Scientist: A greasy leucine sits between two acidic residues on a loop of the target, a glutamine amidotransferase domain-containing protein from bdelloid rotifers. A nanobody is the binder.

The target sequence: MLTKGSTSIMDNCMGYDFATEITFMPNATDSRLFGKNAPKSVLKYLQEEPVTANFHNYCMRPENFTADLTLSNFYKILSISEDLENKTFISTIESQKYPIFGVQWHPEKNGFEWRPNTTIPHSKNAVTVMQYMANFFTDQGKFISLLFFQ

The starting nanobody: QVQLVESGGGSVQAGGSLRLSCAASGSIFSIRIMGWFRQAPGKEREGVAALLTYAGSTYYADSVKGRFTVSLDNAKNTVYLQMNSLKPEDTALYYCAASVYYTKRFFNEDYIKYWGQGTQVTVSA

The predicted pose of the binder on its target:
């Protein structure tokens, strides 16, 4: 389940229609999303290439997240990016306890949304990142189903 | 869909100054980074200066820091490269470049979508 942030912690940001890299937090390699089963190539592409498409006018800033103990006790920040005004925003989060993940970026657009006059990344590496994200979220559904059968 | 036209190149003696201009036209709202590259005879093309079009932040190659200044005139959609204290090793074909990506790798040519035709700068000893 993706948790919606409250409007009190979301700032206006210049986040509409751009592709950028992400910066991993030190703990990201211990996460379920970006840990042992994530291909090193996917992690490299995310850090080094502008493969994350952003289409948002509001951002969660790290300082606002940290100040909200309900959010920071439930989620950990996995990655950050900079908006078009070069201000930091949270790009990826994961629940501390549950298989719940949040992304500000749109991995699904890389392979499926070809629109003129947008900056959606369609490179081979951008599609590889999209495929990893899709496969990961699909596998989480199968994993949850197996737990219910126990 | 974006055209970039450079001007302002020429010959100058060492220690002199030149100002390059790059006028952008077309669907320019998609441009996130504008900058300048150069290619000296017999060398690979290299990044010189970059500007984030929304934030206004500027970045420079080490070889030109303190001597070159990149700037943007939003009203004219024109990027400038003010080159001061020119040296013979600054002699090159200078290209205006634009990226639609908001990348930290602003001197990586793989992310440049639009190039100008180039303008020659020659610095004599």
């Amino acid at each position: 389940m993706l948790t919606k942030g409250s409007t009190s912690i979301m700032d206006n940001c210049m986040g509409y229609d751009f592709a950028t890299e992400i910066t991993f937090m030190p703990n990201a390699t211990d996460s379920r999303l970006f840990g042992k089963n994530a291909p090193k190539s996917v992690l490299k592409y995310l850090q080094e290439e502008p493969v994350t498409a952003n289409f948002h006018n509001y951002c969660m800033r790290p300082e606002n997240f940290t100040a909200d103990l309900t959010l920071s006790n439930f989620y950990k920040i996995l990655s950050i990016s900079e908006d078009l005004e070069n201000k930091t925003f949270i790009s990826t989060i994961e629940s501390q306890k549950y298989p719940i993940f949040g992304v500000q970026w749109h991995p699904e657009k890389n392979g499926f949304e070809w629109r003129p006059n947008t900056t959606i990344p369609h490179s081979k590496n951008a599609v590889t990142v999209m495929q990893y994200m899709a496969n990961f979220f699909t596998d989480q559904g199968k994993f949850i189903s197996l737990l219910f059968f126990q | 869909q974006v055209q970039l036209v450079e001007s302002g190149g020429g010959s100058v003696q060492a220690g002199g100054s030149l100002r390059l201009s790059c006028a952008a036209s077309g669907s320019i709202f998609s441009i996130r980074i504008m900058g300048w590259f150069r290619q000296a005879p017999g060398k690979e093309r290299e990044g010189v200066a970059a500007l984030l079009t929304y934030a206004g932040s500027t970045y420079y190659a080490d070889s030109v820091k303190g001597r070159f200044t990149v700037s943007l005139d939003n009203a004219k959609n024109t990027v400038y490269l003010q080159m001061n204290s020119l040296k013979p090793e600054d002699t090159a074909l200078y290209y205006c470049a634009a990226s639609v990506y908001y990348t930290k790798r602003f001197f990586n040519e793989d992310y440049i979508k639009y190039w100008g035709q180039g303008t020659q700068v020659t610095v004599s000893a």

Residues are numbered sequentially along each chain, without an antibody scheme. How do the two meet?

Colleague: Every structure and outcome here is computed, with no measurement behind it. That leucine, the target's Leu84, touches all three of the binder's CDR loops. CDR3 runs along the target's Phe18, Ala19 and Thr20 and reaches Glu48 and Pro50. Each mutant is compared with the template, meaning the best design so far.

Scientist: What does Leu52Gln do in CDR2?

Colleague: It comes out ahead in the prediction and becomes the template. Leucine makes no steady contact, whereas glutamine hydrogen-bonds to the target's Asn86, as the binder's Ser57 now does too. Pairing with that polar amide seems to outweigh the contacts lost at the binder's Ala55 and Tyr102.

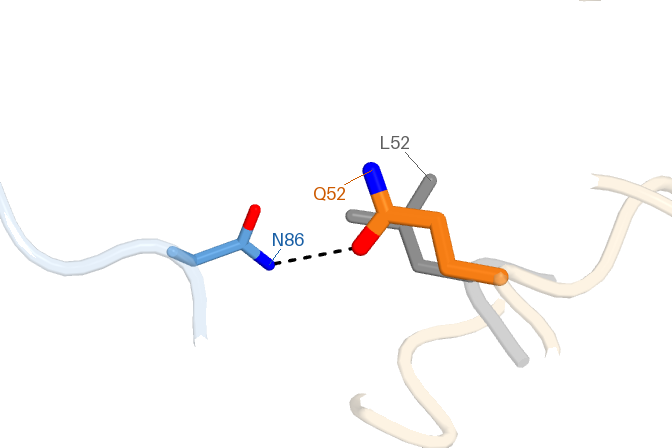
Leu52Gln beside the target's Asn86, with the old side chain gray, the new one orange and target residues blue. Here and below, any dashes link polar atoms that lie close in one sampled model; the text follows the consensus of the predictions, so the two can differ.

Scientist: How about Tyr102Lys in CDR3?

Colleague: Computed binding holds about level, so the template stays. Both residues lie against the target's Phe18, Asp83 and Leu84 and hydrogen-bond to Ala19, Thr20 and Asn86. Lysine adds a salt bridge to Glu82 but gives up tyrosine's hydrogen bonds to the backbone of Asp83 and Leu84, apparently an even trade.

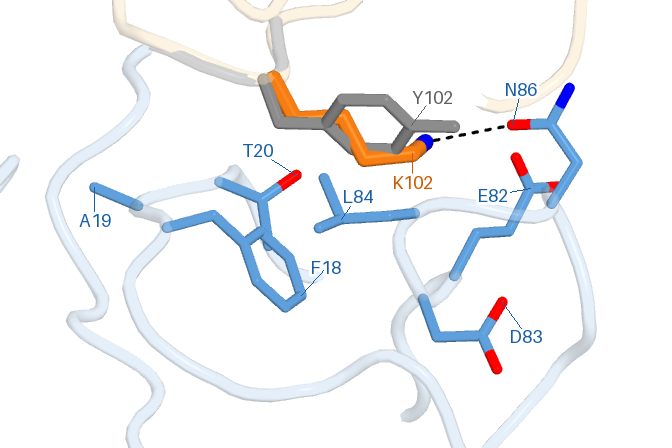
Tyr102Lys among the target's Phe18, Glu82, Asp83, Leu84 and Asn86.

Scientist: And Val100Gly together with Thr103Ala?

Colleague: That mutant falls far behind in the prediction, with no reliable placement on the target. In the template, Val100 only grazes the target's Thr119, while Thr103 hydrogen-bonds to Glu21 and rests against Pro50. Alanine lacks the hydroxyl and glycine may loosen the loop, but the two effects can't be separated.

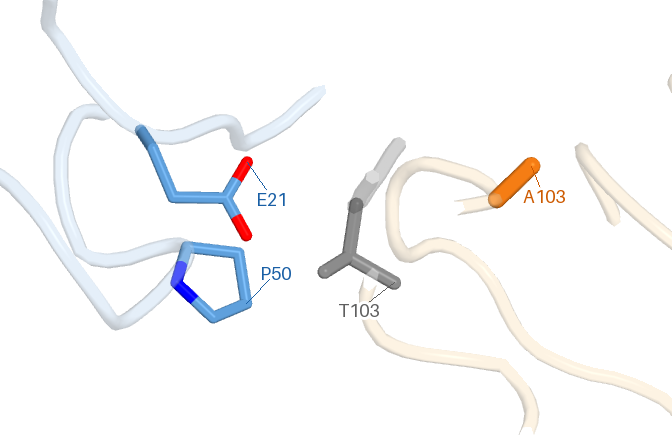
Thr103Ala laid onto the earlier design's pose, near the target's Glu21 and Pro50.

Scientist: What happens with Tyr111Lys, later in CDR3?

Colleague: Computed binding drops sharply, and again the binder has no dependable pose. Tyrosine lies against the target's Glu49 and Pro50. Lysine might seem suited to a glutamate neighbour, but a flexible, charged chain may be a poor cover for the proline ring.

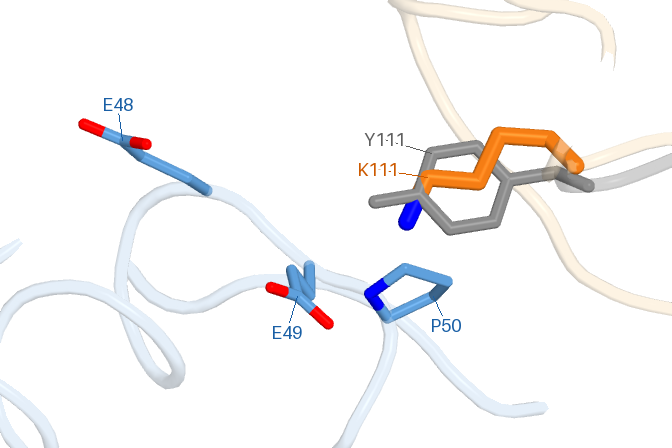
Tyr111Lys laid onto the earlier design's pose, by the target's Glu48, Glu49 and Pro50.

Scientist: Take Ser30Asn in CDR1 with Tyr54Val in CDR2.

Colleague: Computed binding goes up, and both mutations enter the template. Serine only brushes the target's Asn117 and Thr119, whereas asparagine hydrogen-bonds to the Asn117 backbone and sits against Thr119. Valine keeps tyrosine's contact with Leu84 while letting go of Met14 and Glu85. The binder's Phe29 also meets Asn117, and its Ala55 regains a backbone hydrogen bond with Leu84. Either mutation could be responsible.

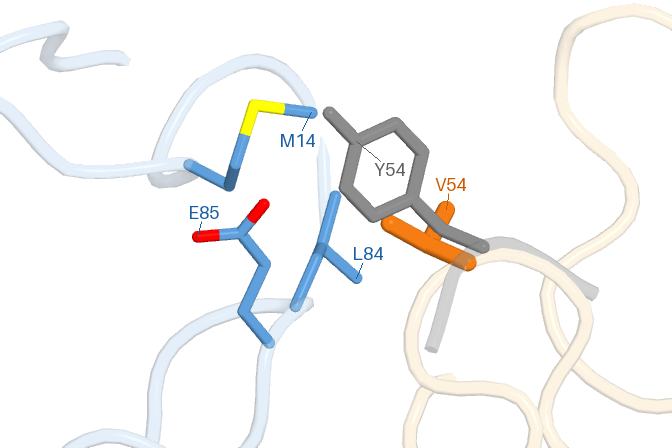
Tyr54Val near the target's Met14, Leu84 and Glu85.

Scientist: What does Tyr102Ile give?

Colleague: It comes out behind in the prediction. Isoleucine keeps the backbone hydrogen bonds to the target's Ala19 and Thr20 and still touches Phe18 and Leu84, but it loses Asp83 and Asn86 altogether. This spot seems to need a polar tip as well as a greasy stem.

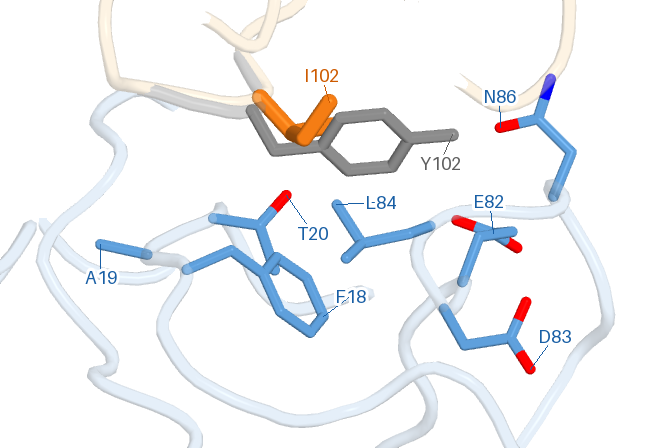
Tyr102Ile with the target's Phe18, Thr20, Asp83, Leu84 and Asn86.

Scientist: And Tyr111Thr?

Colleague: Computed binding is essentially unchanged, and the template keeps tyrosine. Threonine touches the target's Pro50 as tyrosine does, so an aromatic ring appears dispensable here when a small neutral residue stands in.

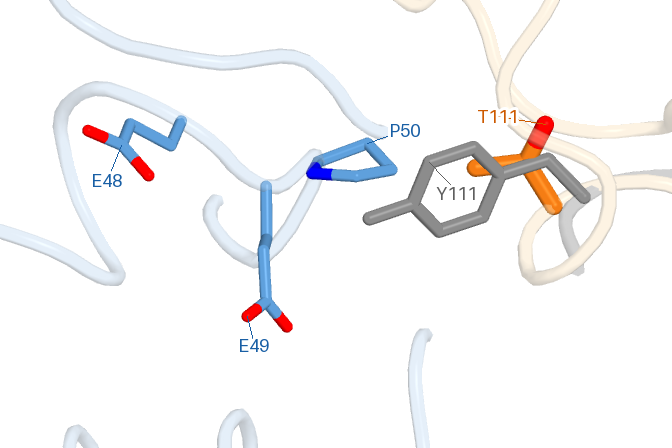
Tyr111Thr beside the target's Glu48, Glu49 and Pro50.

Scientist: How does Tyr102Lys fare on the present template?

Colleague: This time it comes out ahead in the prediction and is carried forward. The trade is the same: lysine gains the salt bridge to the target's Glu82, keeps the hydrogen bond to Asn86, and gives up those to the Asp83 and Leu84 backbone. The template now has Asn30 and Val54, but the contacts don't explain why the outcome differs.

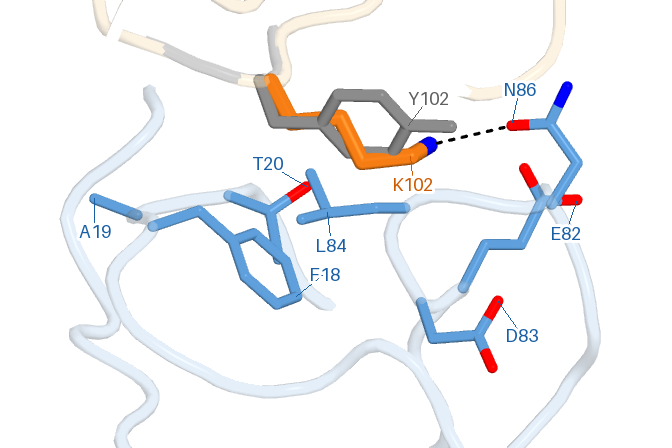
Tyr102Lys with the target's Phe18, Glu82, Asp83, Leu84 and Asn86.

Scientist: What about Lys104Arg?

Colleague: The prediction puts it roughly even with the template, so lysine stays. Either residue hydrogen-bonds to the target's Glu21 through its own backbone, which a side-chain swap can leave intact.

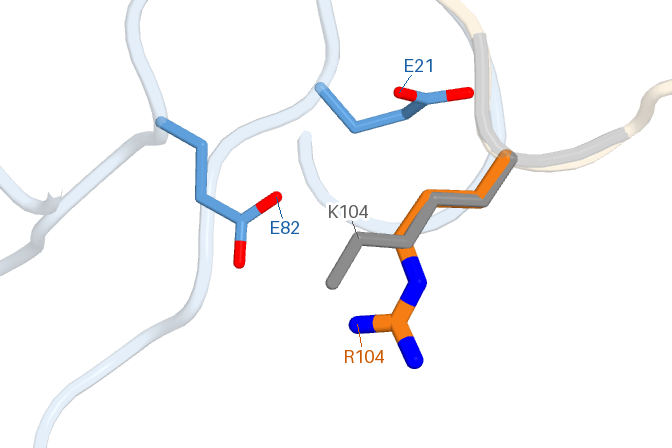
Lys104Arg near the target's Glu21 and Glu82.

Scientist: Suppose Arg32Tyr, Val54Trp and Arg105Glu come together, one in each CDR.

Colleague: Computed binding goes down steeply, and no trustworthy pose emerges. In the template, Arg32 hydrogen-bonds to the backbone of the target's Asp17, Arg32 and Val54 both touch Leu84, and Arg105 lies against Glu48. Two bulky rings might crowd Leu84, and a glutamate might repel Glu48, but no single mutation can be blamed.

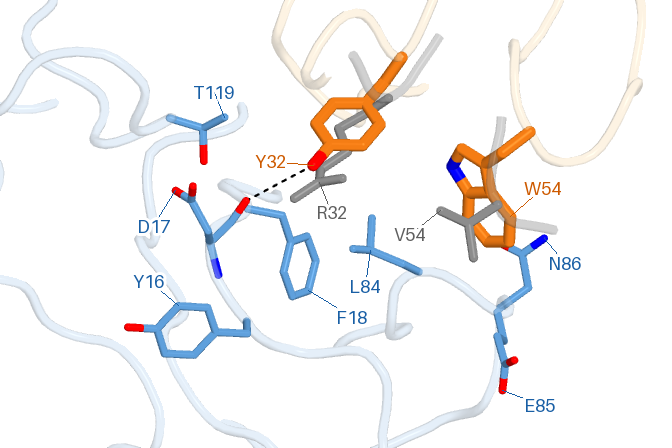
Arg32Tyr and Val54Trp around the target's Asp17, Phe18, Leu84 and Glu85.

Scientist: Where does Tyr111Arg land?

Colleague: Behind the template in the prediction. Arginine keeps tyrosine's contact with the target's Pro50, touches Glu49 and adds a hydrogen bond to the Glu48 backbone, so the contacts don't account for the loss. With lysine also behind and threonine level, I infer that long, positive side chains suit this position poorly.

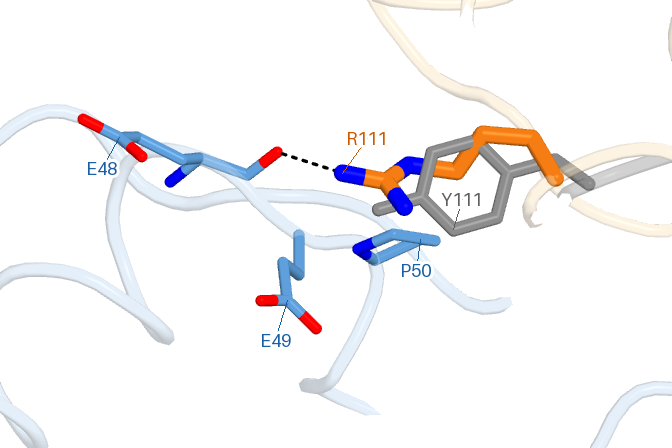
Tyr111Arg alongside the target's Glu48, Glu49 and Pro50.

Scientist: What is the effect of Lys102Thr?

Colleague: A large fall in computed binding. The backbone hydrogen bonds to the target's Ala19 and Thr20 survive, as does the Phe18 contact, but Glu82, Asp83, Leu84 and Asn86 are all lost. Threonine is polar, yet probably too short to reach them.

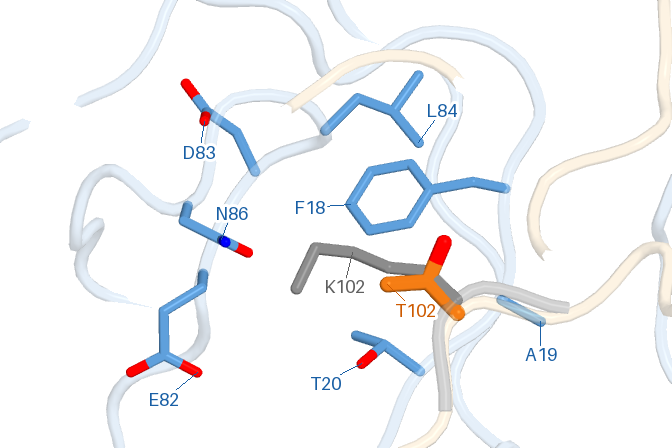
Lys102Thr amid the target's Phe18, Glu82, Asp83, Leu84 and Asn86.

Scientist: And next door, Thr103Leu?

Colleague: This mutant trails in the prediction. Leucine still rests against the target's Pro50 but cannot replace threonine's hydrogen bond to Glu21. The binder's Lys104, Arg105 and Tyr111 gain polar contacts without making up the difference. That suggests the hydroxyl matters, which also fits the earlier mutant containing Thr103Ala.

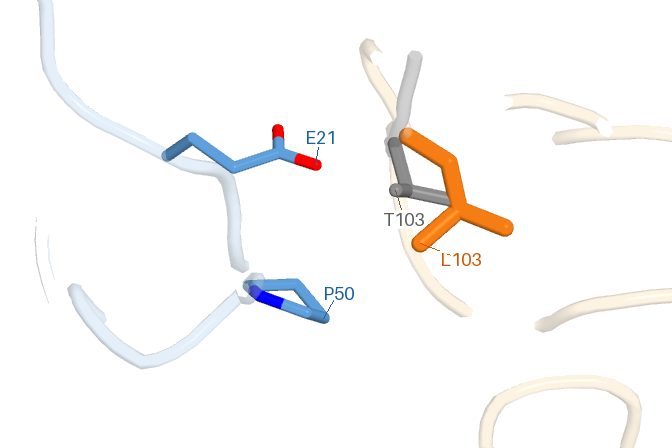
Thr103Leu next to the target's Glu21 and Pro50.

Scientist: What comes of combining Phe29Ser, Arg105Lys and Phe106Pro?

Colleague: Computed binding rises, and all three join the template. Arg105 merely lies against the target's Glu48, whereas lysine also forms a salt bridge with it and a hydrogen bond to its backbone. The binder's Lys104 gains a hydrogen bond to Thr23. Positions 29 and 106 make no steady contact before or after, though proline might stiffen CDR3. Arginine makes those same Glu48 bonds in the starting design, so lysine can't be given the credit alone.

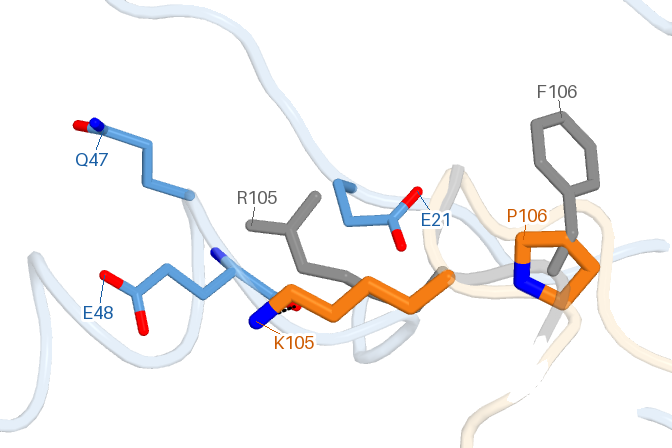
Arg105Lys and Phe106Pro near the target's Glu21, Gln47 and Glu48.

Scientist: How does Arg32His compare?

Colleague: It about ties in the prediction, and arginine is kept. Histidine makes the same hydrogen bond to the backbone of the target's Asp17 and likewise touches Phe18 and Leu84. A hydrogen-bond donor with some flat surface seems sufficient, without arginine's full charge.

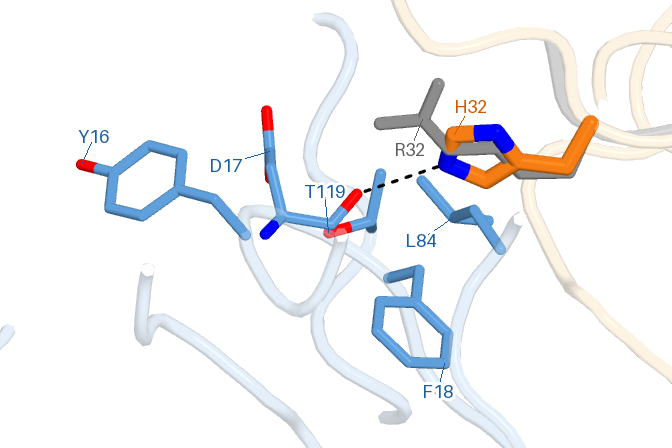
Arg32His by the target's Asp17, Phe18 and Leu84.

Scientist: And Arg32Val with Lys102Met?

Colleague: The pair comes out far behind in the prediction. Valine keeps only the target's Leu84, losing Asp17 and Phe18. Methionine retains the backbone hydrogen bonds and touches Phe18 and Leu84, but loses Glu82, Asp83 and Asn86. The binder's Lys104 and Lys105 each shed a contact too. Both mutations remove polar groups, a plausible cause, though their shares are unknown.

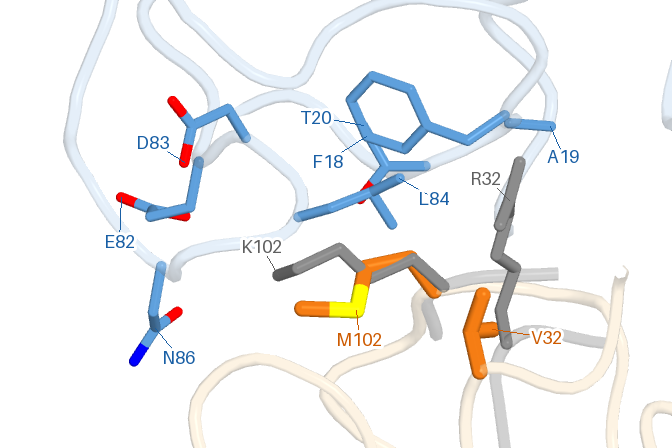
Lys102Met and Arg32Val with the target's Phe18, Glu82, Asp83, Leu84 and Asn86.

Scientist: Which design is best overall?

Colleague: The template carrying Phe29Ser, Ser30Asn, Leu52Gln, Tyr54Val, Tyr102Lys, Arg105Lys and Phe106Pro. Its computed binding is far above the start's, and its interface is predicted with confidence.

Its sequence: QVQLVESGGGSVQAGGSLRLSCAASGSISNIRIMGWFRQAPGKEREGVAALQTVAGSTYYADSVKGRFTVSLDNAKNTVYLQMNSLKPEDTALYYCAASVYKTKKPFNEDYIKYWGQGTQVTVSA

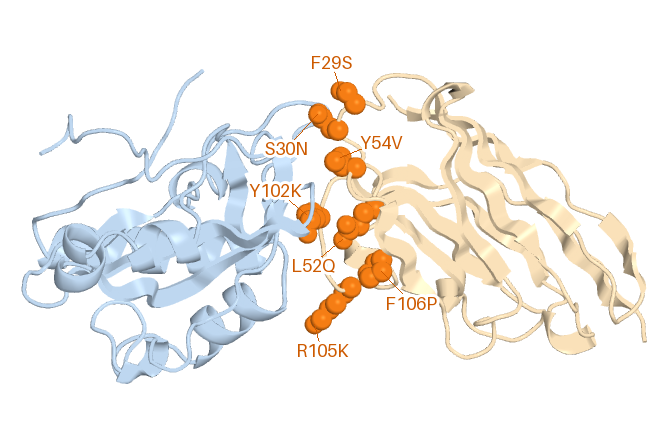
The whole final complex, target pale blue and binder pale orange, with side chains that differ from the start as orange spheres.

Scientist: So what does this target want from a binder?

Colleague: The predictions favor a CDR3 whose backbone pairs with the target's Ala19, Thr20 and Glu21. At binder position 102 they favor a long side chain with a polar tip, such as lysine, crossing the target's Phe18 and Leu84 to reach Glu82 and Asn86. Beside it, the binder's Thr103 offers a hydroxyl to the target's Glu21, and a positive residue at 105 faces Glu48. The binder's Tyr101 and a neutral residue at 111 cover the target's Pro50.

In the other loops, they favor hydrogen-bonding side chains: binder Gln52 for the target's Asn86, arginine or histidine at 32 for the Asp17 backbone, and possibly Asn30 for the Asn117 backbone, with valine at 54 enough to touch Leu84. They disfavor short or purely greasy residues at 102, losing the hydroxyl at 103, and lysine or arginine at 111, however acidic the neighbourhood looks.